# Fitting a minibinder to a MarR family regulator

How can a small protein cover a surface where oily and charged side chains lie side by side? Burying nonpolar groups is generally favorable, but a charge stripped of its water needs a new partner. This site on a DNA-binding MarR family transcriptional regulator from Bacillota poses that problem, mixing isoleucine, leucine and tyrosine with arginine and aspartate.

Target sequence: MDDIHNSIGYLLNISARLIKRNLDLKLIEFDITTSQWAILKLLSVELTLTQAQIAEKLNSDRATCGSVIDRLTNKKLVLKRMNTADRRAFDISLSQKGIDIVESLTKLASETNKQALQGISECDIETLYKVLHQIANNLEDKTWIGK

Starting minibinder, 94 residues: SYTWSELLALFQIQDLMDDAAESASSPAERRRLLEANGRNQPIILRYFADWLQGKITADEFAEKMKELLAPDVYAKALPIIKKDGEEQARKRAQ

The two are predicted to dock like this:
């Protein structure tokens, strides 16, 4: 009767997962995970954020986010500096190496998105975005909606 | 169609698989895990669908997952499968 392959929860979950895995495979060449990429991209736009702010913006728990940031610091892609206003906090920003790699990784992310949307009309893509935003609004999860 | 709560165990198992790949000790290990996850995902979905439809039991599903998941992932998935199996049994009794 009910086909799991046609349920909205499955379709959203598997689609997101397939896109993520496709990008992850491309990012292996750069020794970057999709989680690391998300932080690098965020910092390319916001310039400087605390670890707590990064976790909040990516809807990630603080411990997981901290582990990813530490890996990026060890790769010298981000800089971790004690916050002058709150010495218990650290400001996170891109290093010059981080800035340079973001340009290359942005191209890979765009290629992944183009592959995922191949064969879909621009009209349908616009409708897809509208529907996904409405679903998020109906469920009151404000943190995923990009601003 | 299935509700989000009926799919929750599947999503949690998938998250455990992703977490293992994210935490891999090397790029080679991460590639291996990502490729295995890609191969196993449709198989996991097939058995999960059978479980939701009552074609196999929670124990039978867990046995299949033991073969498909890395041991540390399976250890975390097993309590999830048991909890969901108990919930499904309770719903049928009503």
């Amino acid at each position: 009767m009910d086909d799991i392959h046609n349920s909205i929860g499955y379709l959203l979950n598997i689609s997101a997962r397939l896109i993520k895995r496709n990008l992850d495979l491309k990012l292996i060449e750069f020794d970057i995970t999709t989680s690391q990429w998300a932080i690098l991209k965020l910092l390319s736009v916001e310039l400087t954020l605390t670890q707590a702010q990064i976790a909040e913006k990516l809807n990630s728990d603080r411990a997981t986010c901290g582990s990813v940031i530490d890996r990026l610091t060890n790769k010298k892609l981000v800089l971790k500096r004690m916050n002058t206003a709150d010495r218990r906090a650290f400001d996170i920003s891109l290093s010059q190496k981080g800035i340079d790699i973001v340009e290359s990784l942005t191209k890979l992310a765009s290629e992944t998105n183009k592959q995922a949307l191949q064969g879909i009309s621009e009209c349908d893509i616009e409708t897809l975005y509208k529907v996904l935003h409405q679903i998020a609004n109906n469920l009151e999860d404000k943190t995923w909606i990009g601003k | 169609s299935y509700t989000w709560s009926e799919l929750l165990a599947l999503f949690q198992i998938q998250d455990l698989m992703d977490d293992a790949a994210e935490s891999a000790s090397s790029p080679a290990e991460r590639r291996r895990l990502l490729e295995a996850n890609g191969r196993n995902q449709p198989i996991i979905l097939r058995y999960f669908a059978d479980w939701l439809q009552g074609k196999i039991t929670a124990d039978e599903f867990a046995e299949k997952m033991k073969e498909l998941l890395a041991p540390d992932v399976y250890a975390k998935a097993l309590p999830i499968i048991k909890k969901d199996g108990e919930e499904q049994a309770r719903k049928r009794a009503q």

All structures here are computed rather than measured, and each outcome is inferred from how a prediction model rates the interface.

The binder meets the target mainly through its first two helices. Every substitution is in the binder, and each mutant is built on and compared with the baseline, the best design so far.

## Mutant 1

What happens on changing phenylalanine 11 to tryptophan?

Prediction: The substitution is tolerated, and the baseline stays. On the binder's first helix, Phe11 rests against target Asn13. The larger indole also reaches target Tyr10 and Ile14, but touching more residues brings no clear advantage.

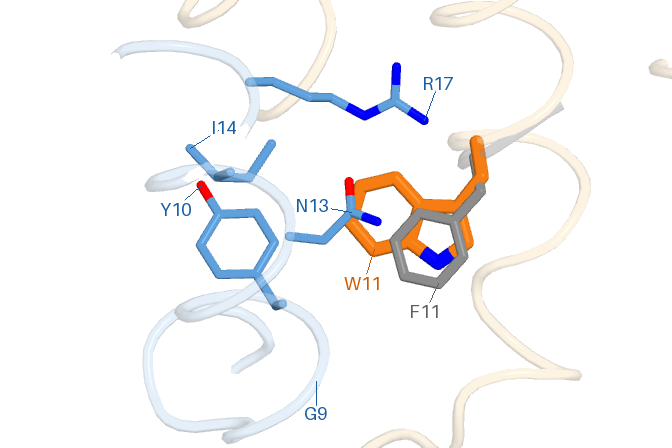
Phenylalanine 11 (gray, the old side chain) to tryptophan (orange, the new), with target residues in blue, including Tyr10, Asn13 and Ile14. Dashes in these pictures mark polar contacts in a single prediction; the text follows the consensus of the predictions, so the two can differ.

## Mutant 2

How does alanine 24 to leucine fare together with leucine 34 to methionine?

Prediction: The pair is disfavored by the calculation and dropped. Binder position 24, in a loop, has no consistent target contact in either form. On the second helix, Met34 keeps leucine's partners, target Asp24, Leu25 and Ile28. However, binder Glu22 loses its hydrogen bond to target Thr33, and binder Arg30 its bond to the target Ile32 backbone. Either substitution could be responsible.

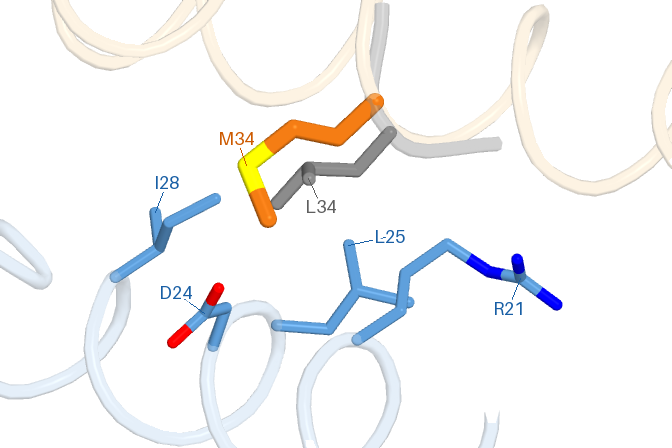
Leucine 34 to methionine, beside target Arg21, Asp24, Leu25 and Ile28.

## Mutant 3

What follows from serine 23 to asparagine plus arginine 31 to leucine?

Prediction: This mutant is predicted to bind more tightly and becomes the baseline. Binder Ser23 only grazes target Arg71, whereas the longer asparagine hydrogen-bonds to it. Binder Arg31 lies against target Ile28, while its replacement merely brushes target Leu25 and Ile28. The new bond may help, but neither substitution is tested alone.

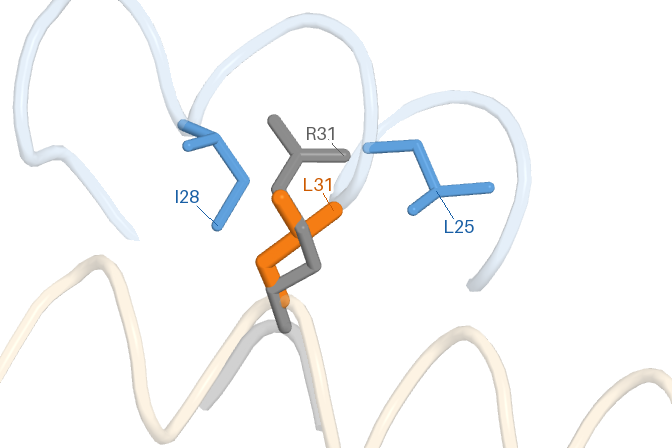
Arginine 31 to leucine, near target Leu25 and Ile28.

## Mutant 4

What is the effect of leucine 34 to isoleucine?

Prediction: The swap is predicted to weaken binding, so leucine stays. Ile34 retains target Asp24, Leu25 and Ile28 and adds target Arg21, while binder Pro27 and Gln53 lose contact with target Asp31 and Met1, respectively. The local contacts do not explain the result. Branching next to the backbone may suit this helix less well.

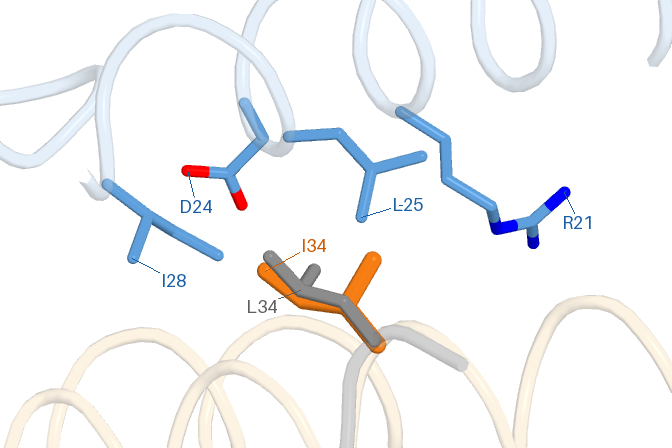
Leucine 34 to isoleucine, among target Arg21, Asp24, Leu25 and Ile28.

## Mutant 5

How does the design respond to glutamine 14 to phenylalanine?

Prediction: The substitution is predicted to be advantageous and is carried forward. In the baseline, binder Gln14 leans on target Arg17. The ring keeps that contact and adds target Ile14, while binder Trp4 and Phe11 both reach target Gly9. A nonpolar side chain plausibly suits the isoleucine and the hydrocarbon stem of the arginine.

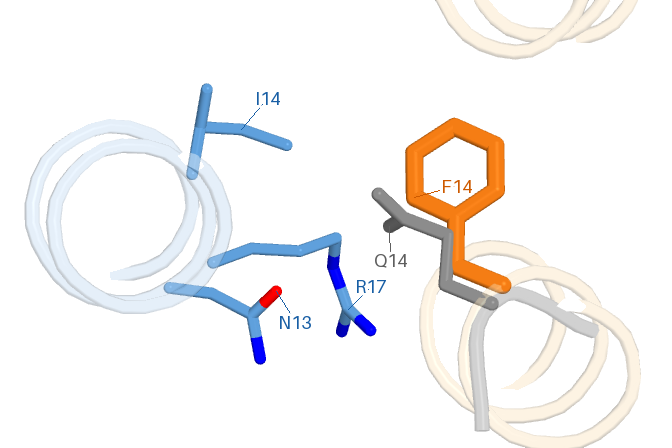
Glutamine 14 to phenylalanine, with target Asn13, Ile14 and Arg17.

## Mutant 6

What comes of phenylalanine 14 to tyrosine with glutamate 22 to tyrosine?

Prediction: The pair is predicted to be severely damaging and is discarded. The model cannot place this mutant reliably, so its contacts are unknown. In the baseline, Phe14 touches target Ile14 and Arg17, and binder Glu22 hydrogen-bonds to target Thr33 and Ser35. A bulky ring at 22 might disrupt those bonds, though the added hydroxyl at 14 could also matter.

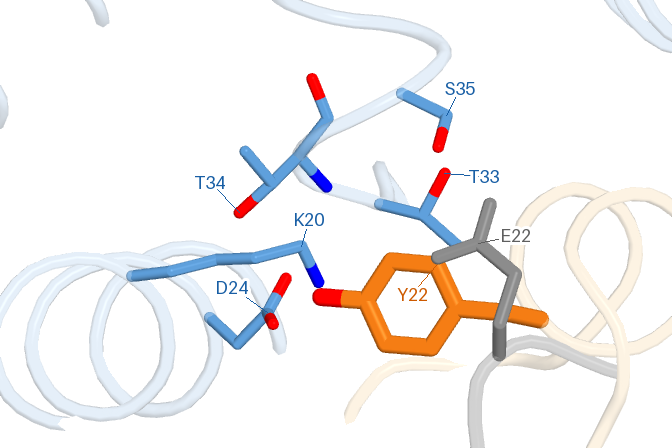
Glutamate 22 to tyrosine, with the mutant overlaid on the baseline pose near target Asp24, Thr33 and Ser35.

## Mutant 7

Where does glutamate 22 to leucine, combined with proline 27 to tyrosine, leave the design?

Prediction: It is far inferior by the score, and the baseline holds. No dependable arrangement of the complex emerges. Leucine's side chain cannot make the hydrogen bonds of binder Glu22, and tyrosine replaces a compact proline that sits against target Asp31. Both changes could contribute.

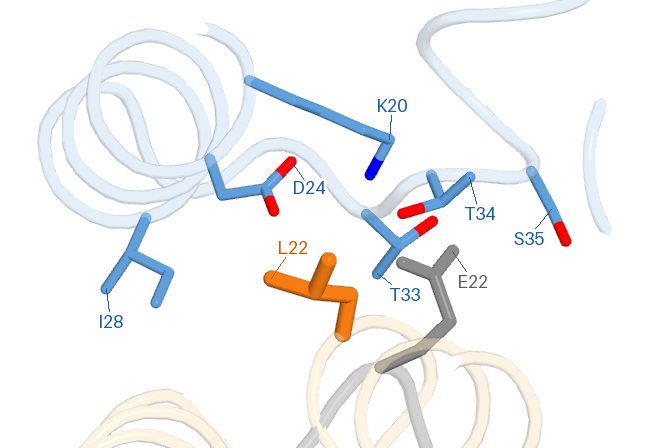
Glutamate 22 to leucine, with nearby target residues including Asp24, Thr33 and Ser35.

## Mutant 8

What do glutamate 22 to glutamine and asparagine 37 to methionine do together?

Prediction: The mutant is predicted to bind more weakly and is set aside. Gln22 removes a negative charge near target Asp24 and hydrogen-bonds to target Asp24, Thr33, Thr34 and Ser35. Binder position 37 only skims target Arg21 before and after. Elsewhere, binder Asp18 trades salt bridges with target Arg17 and Arg21 for one with target Lys20 and comes near the like-charged target Asp24. Binder Gln41 also loses its hydrogen bond to target Arg21. These shifts may outweigh the local gains.

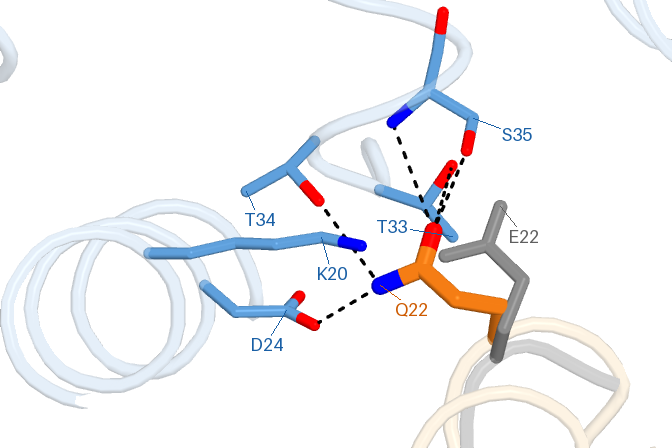
Glutamate 22 to glutamine, facing target Lys20, Asp24, Thr33, Thr34 and Ser35.

## Mutant 9

How does tyrosine 2 to arginine perform alongside asparagine 23 to histidine?

Prediction: The calculation disfavors this pair, and neither is kept. In the binder's opening loop, Tyr2 lies against target Asp3 and Ile4, whereas arginine finds no lasting partner. Binder His23 hydrogen-bonds to target Arg71, which Asn23 only grazes in this baseline. Binder Trp4 and Phe11 also lose contacts, suggesting looser packing near the amino terminus.

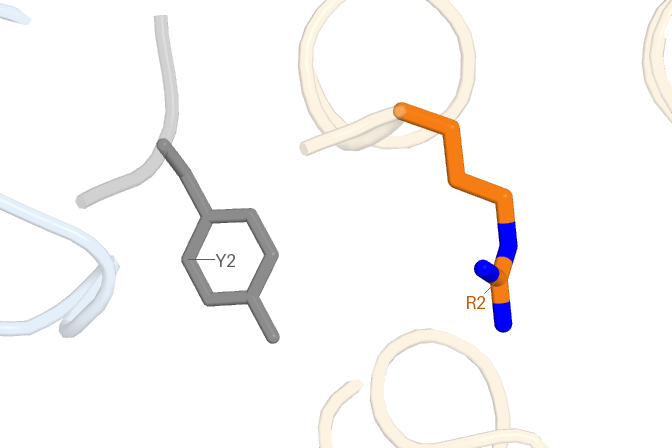
Tyrosine 2 to arginine, with the old binder overlaid on the new pose and no target residue near enough to draw.

## Mutant 10

What results from phenylalanine 14 to tryptophan plus leucine 34 to arginine?

Prediction: Together they are predicted to weaken binding greatly, leaving the baseline unchanged. Trp14 keeps target Ile14 and Arg17 and adds target Tyr10. Binder Arg34 still touches target Leu25 and forms a salt bridge with target Asp24, but lets go of target Ile28. A charge beside this nonpolar patch may cost more than the bridge repays, although tryptophan's bulk cannot be excluded.

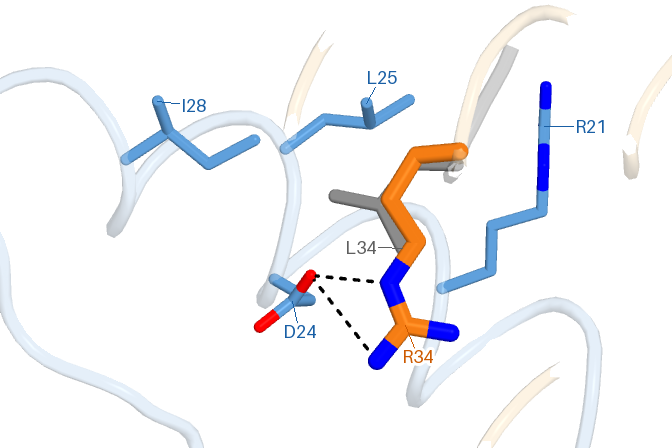
Leucine 34 to arginine, against target Arg21, Asp24, Leu25 and Ile28.

## Mutant 11

What happens when leucine 7 to valine accompanies glutamate 22 to leucine?

Prediction: The combination is strongly disfavored by the calculation and dropped. Its placement on the target is too uncertain to read contacts from. Valine shortens a side chain that covers target Ile4 and Tyr10, and leucine again removes the group that bonds to target Thr33 and Ser35. Suspicion falls on binder position 22, but no mutant changes it alone.

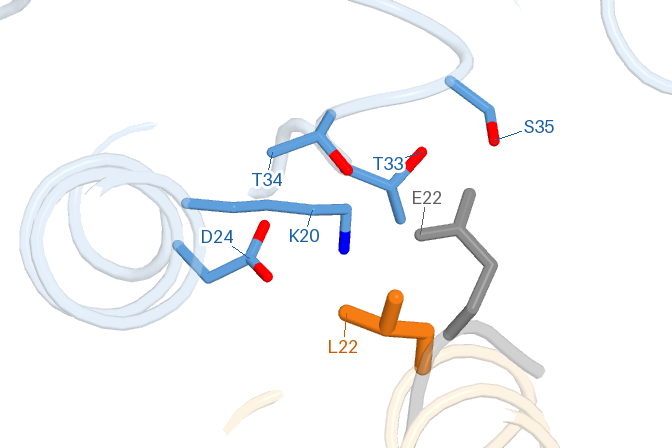
Glutamate 22 to leucine, shown with target Lys20, Asp24, Thr33, Thr34 and Ser35.

## Mutant 12

How does leucine 45 to threonine affect the design?

Prediction: Threonine is predicted to strengthen binding and joins the baseline. From the binder's second helix, it touches target Ile4, His5 and Tyr10, just as leucine does. Elsewhere, the backbone of binder Tyr2 gains a hydrogen bond to target Ser7, and binder Leu10 regains contact with target Tyr10. The smaller side chain may let this end settle closer.

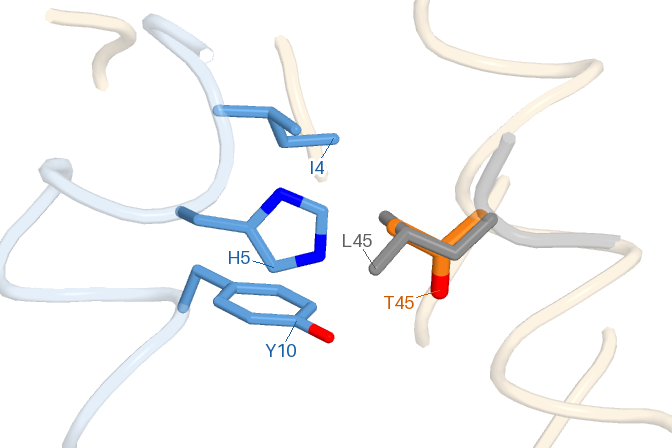
Leucine 45 to threonine, beside target Ile4, His5 and Tyr10.

## Mutant 13

What does phenylalanine 14 to methionine do?

Prediction: The two are about level by the score, so phenylalanine remains. In this baseline, Phe14 contacts only target Arg17, while methionine reaches target Ile14 too. Nonpolar surface, aromatic or not, appears sufficient here.

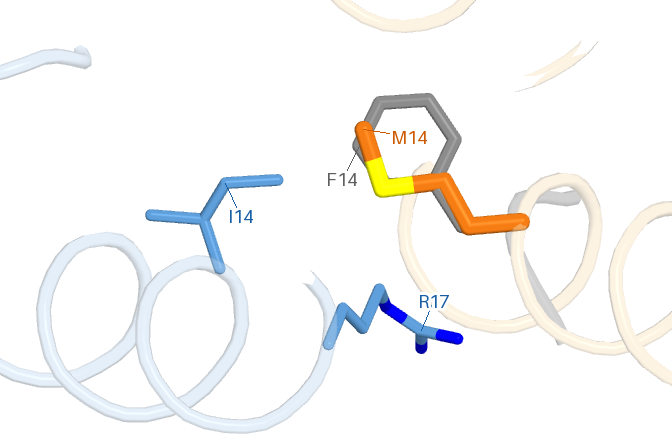
Phenylalanine 14 to methionine, next to target Ile14 and Arg17.

## Mutant 14

What is the outcome of aspartate 18 to glutamate?

Prediction: The longer acid is predicted to be tolerated, with no change of baseline. On the binder's first helix, Asp18 forms salt bridges with target Arg17 and Arg21. Glutamate keeps only the first, but the backbone of binder Phe11 gains a hydrogen bond to target Arg17, perhaps compensating.

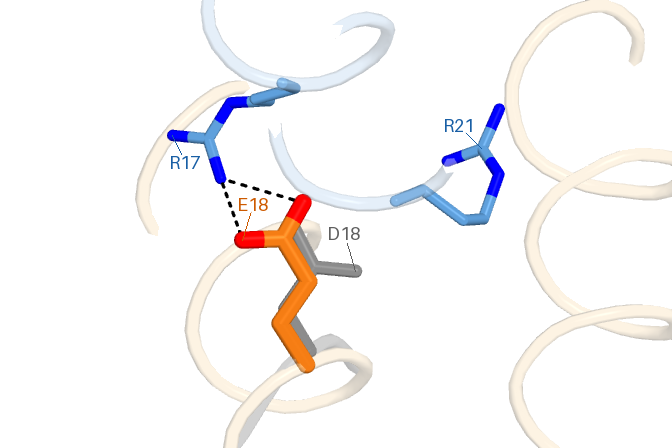
Aspartate 18 to glutamate, opposite target Arg17 and Arg21.

## Mutant 15

How does threonine 45 to glutamate fare?

Prediction: It is predicted to be damaging, and threonine stays. Glu45 hydrogen-bonds to target His5 and Tyr10 but gives up threonine's packing against target Ile4 and His5. Both contacts gained in mutant 12 disappear, as does the bridge from binder Asp18 to target Arg21. A long, charged side chain probably fits this partly nonpolar spot poorly.

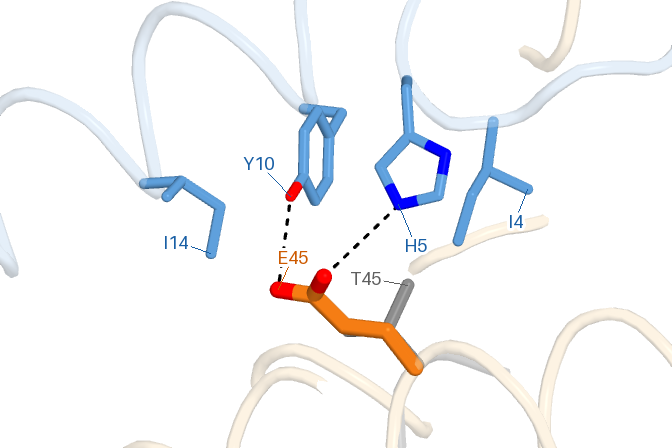
Threonine 45 to glutamate, with target Ile4, His5, Tyr10 and Ile14.

## What this target wants from a binder

The best design is mutant 12, far superior to the start by the score and confidently modelled. It carries glutamine 14 to phenylalanine, serine 23 to asparagine, arginine 31 to leucine and leucine 45 to threonine.

Final sequence: SYTWSELLALFQIFDLMDDAAENASSPAERLRLLEANGRNQPIITRYFADWLQGKITADEFAEKMKELLAPDVYAKALPIIKKDGEEQARKRAQ

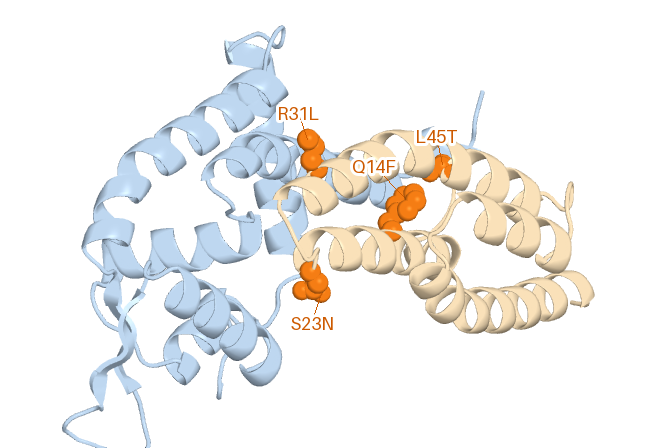
The whole final complex, with the target pale blue, the binder pale orange and side chains that differ from the start as orange spheres.

Around target Ile4 and Tyr10, the predictions favor a design with nonpolar cover from binder Tyr2, Leu7, Leu10 and Phe11, and a small, uncharged threonine at 45. At target Arg17, they favor phenylalanine or methionine at binder position 14, alongside binder Asp15 and either acid at 18.

Farther along, the favored designs keep binder Glu22 bonded to target Thr33 and Ser35, and binder Leu34 against target Leu25 and Ile28. Binder Asn23, which reaches target Arg71, and binder Leu31 are supported as a pair.

The calculations argue against isoleucine at binder position 34 and glutamate at 45. Replacing binder Tyr2 or Glu22, or placing methionine or arginine at 34, also looks risky, though that evidence comes only from paired substitutions. Extra hydrogen bonds or salt bridges are not enough for a better prediction, so weigh each against the contacts lost around it.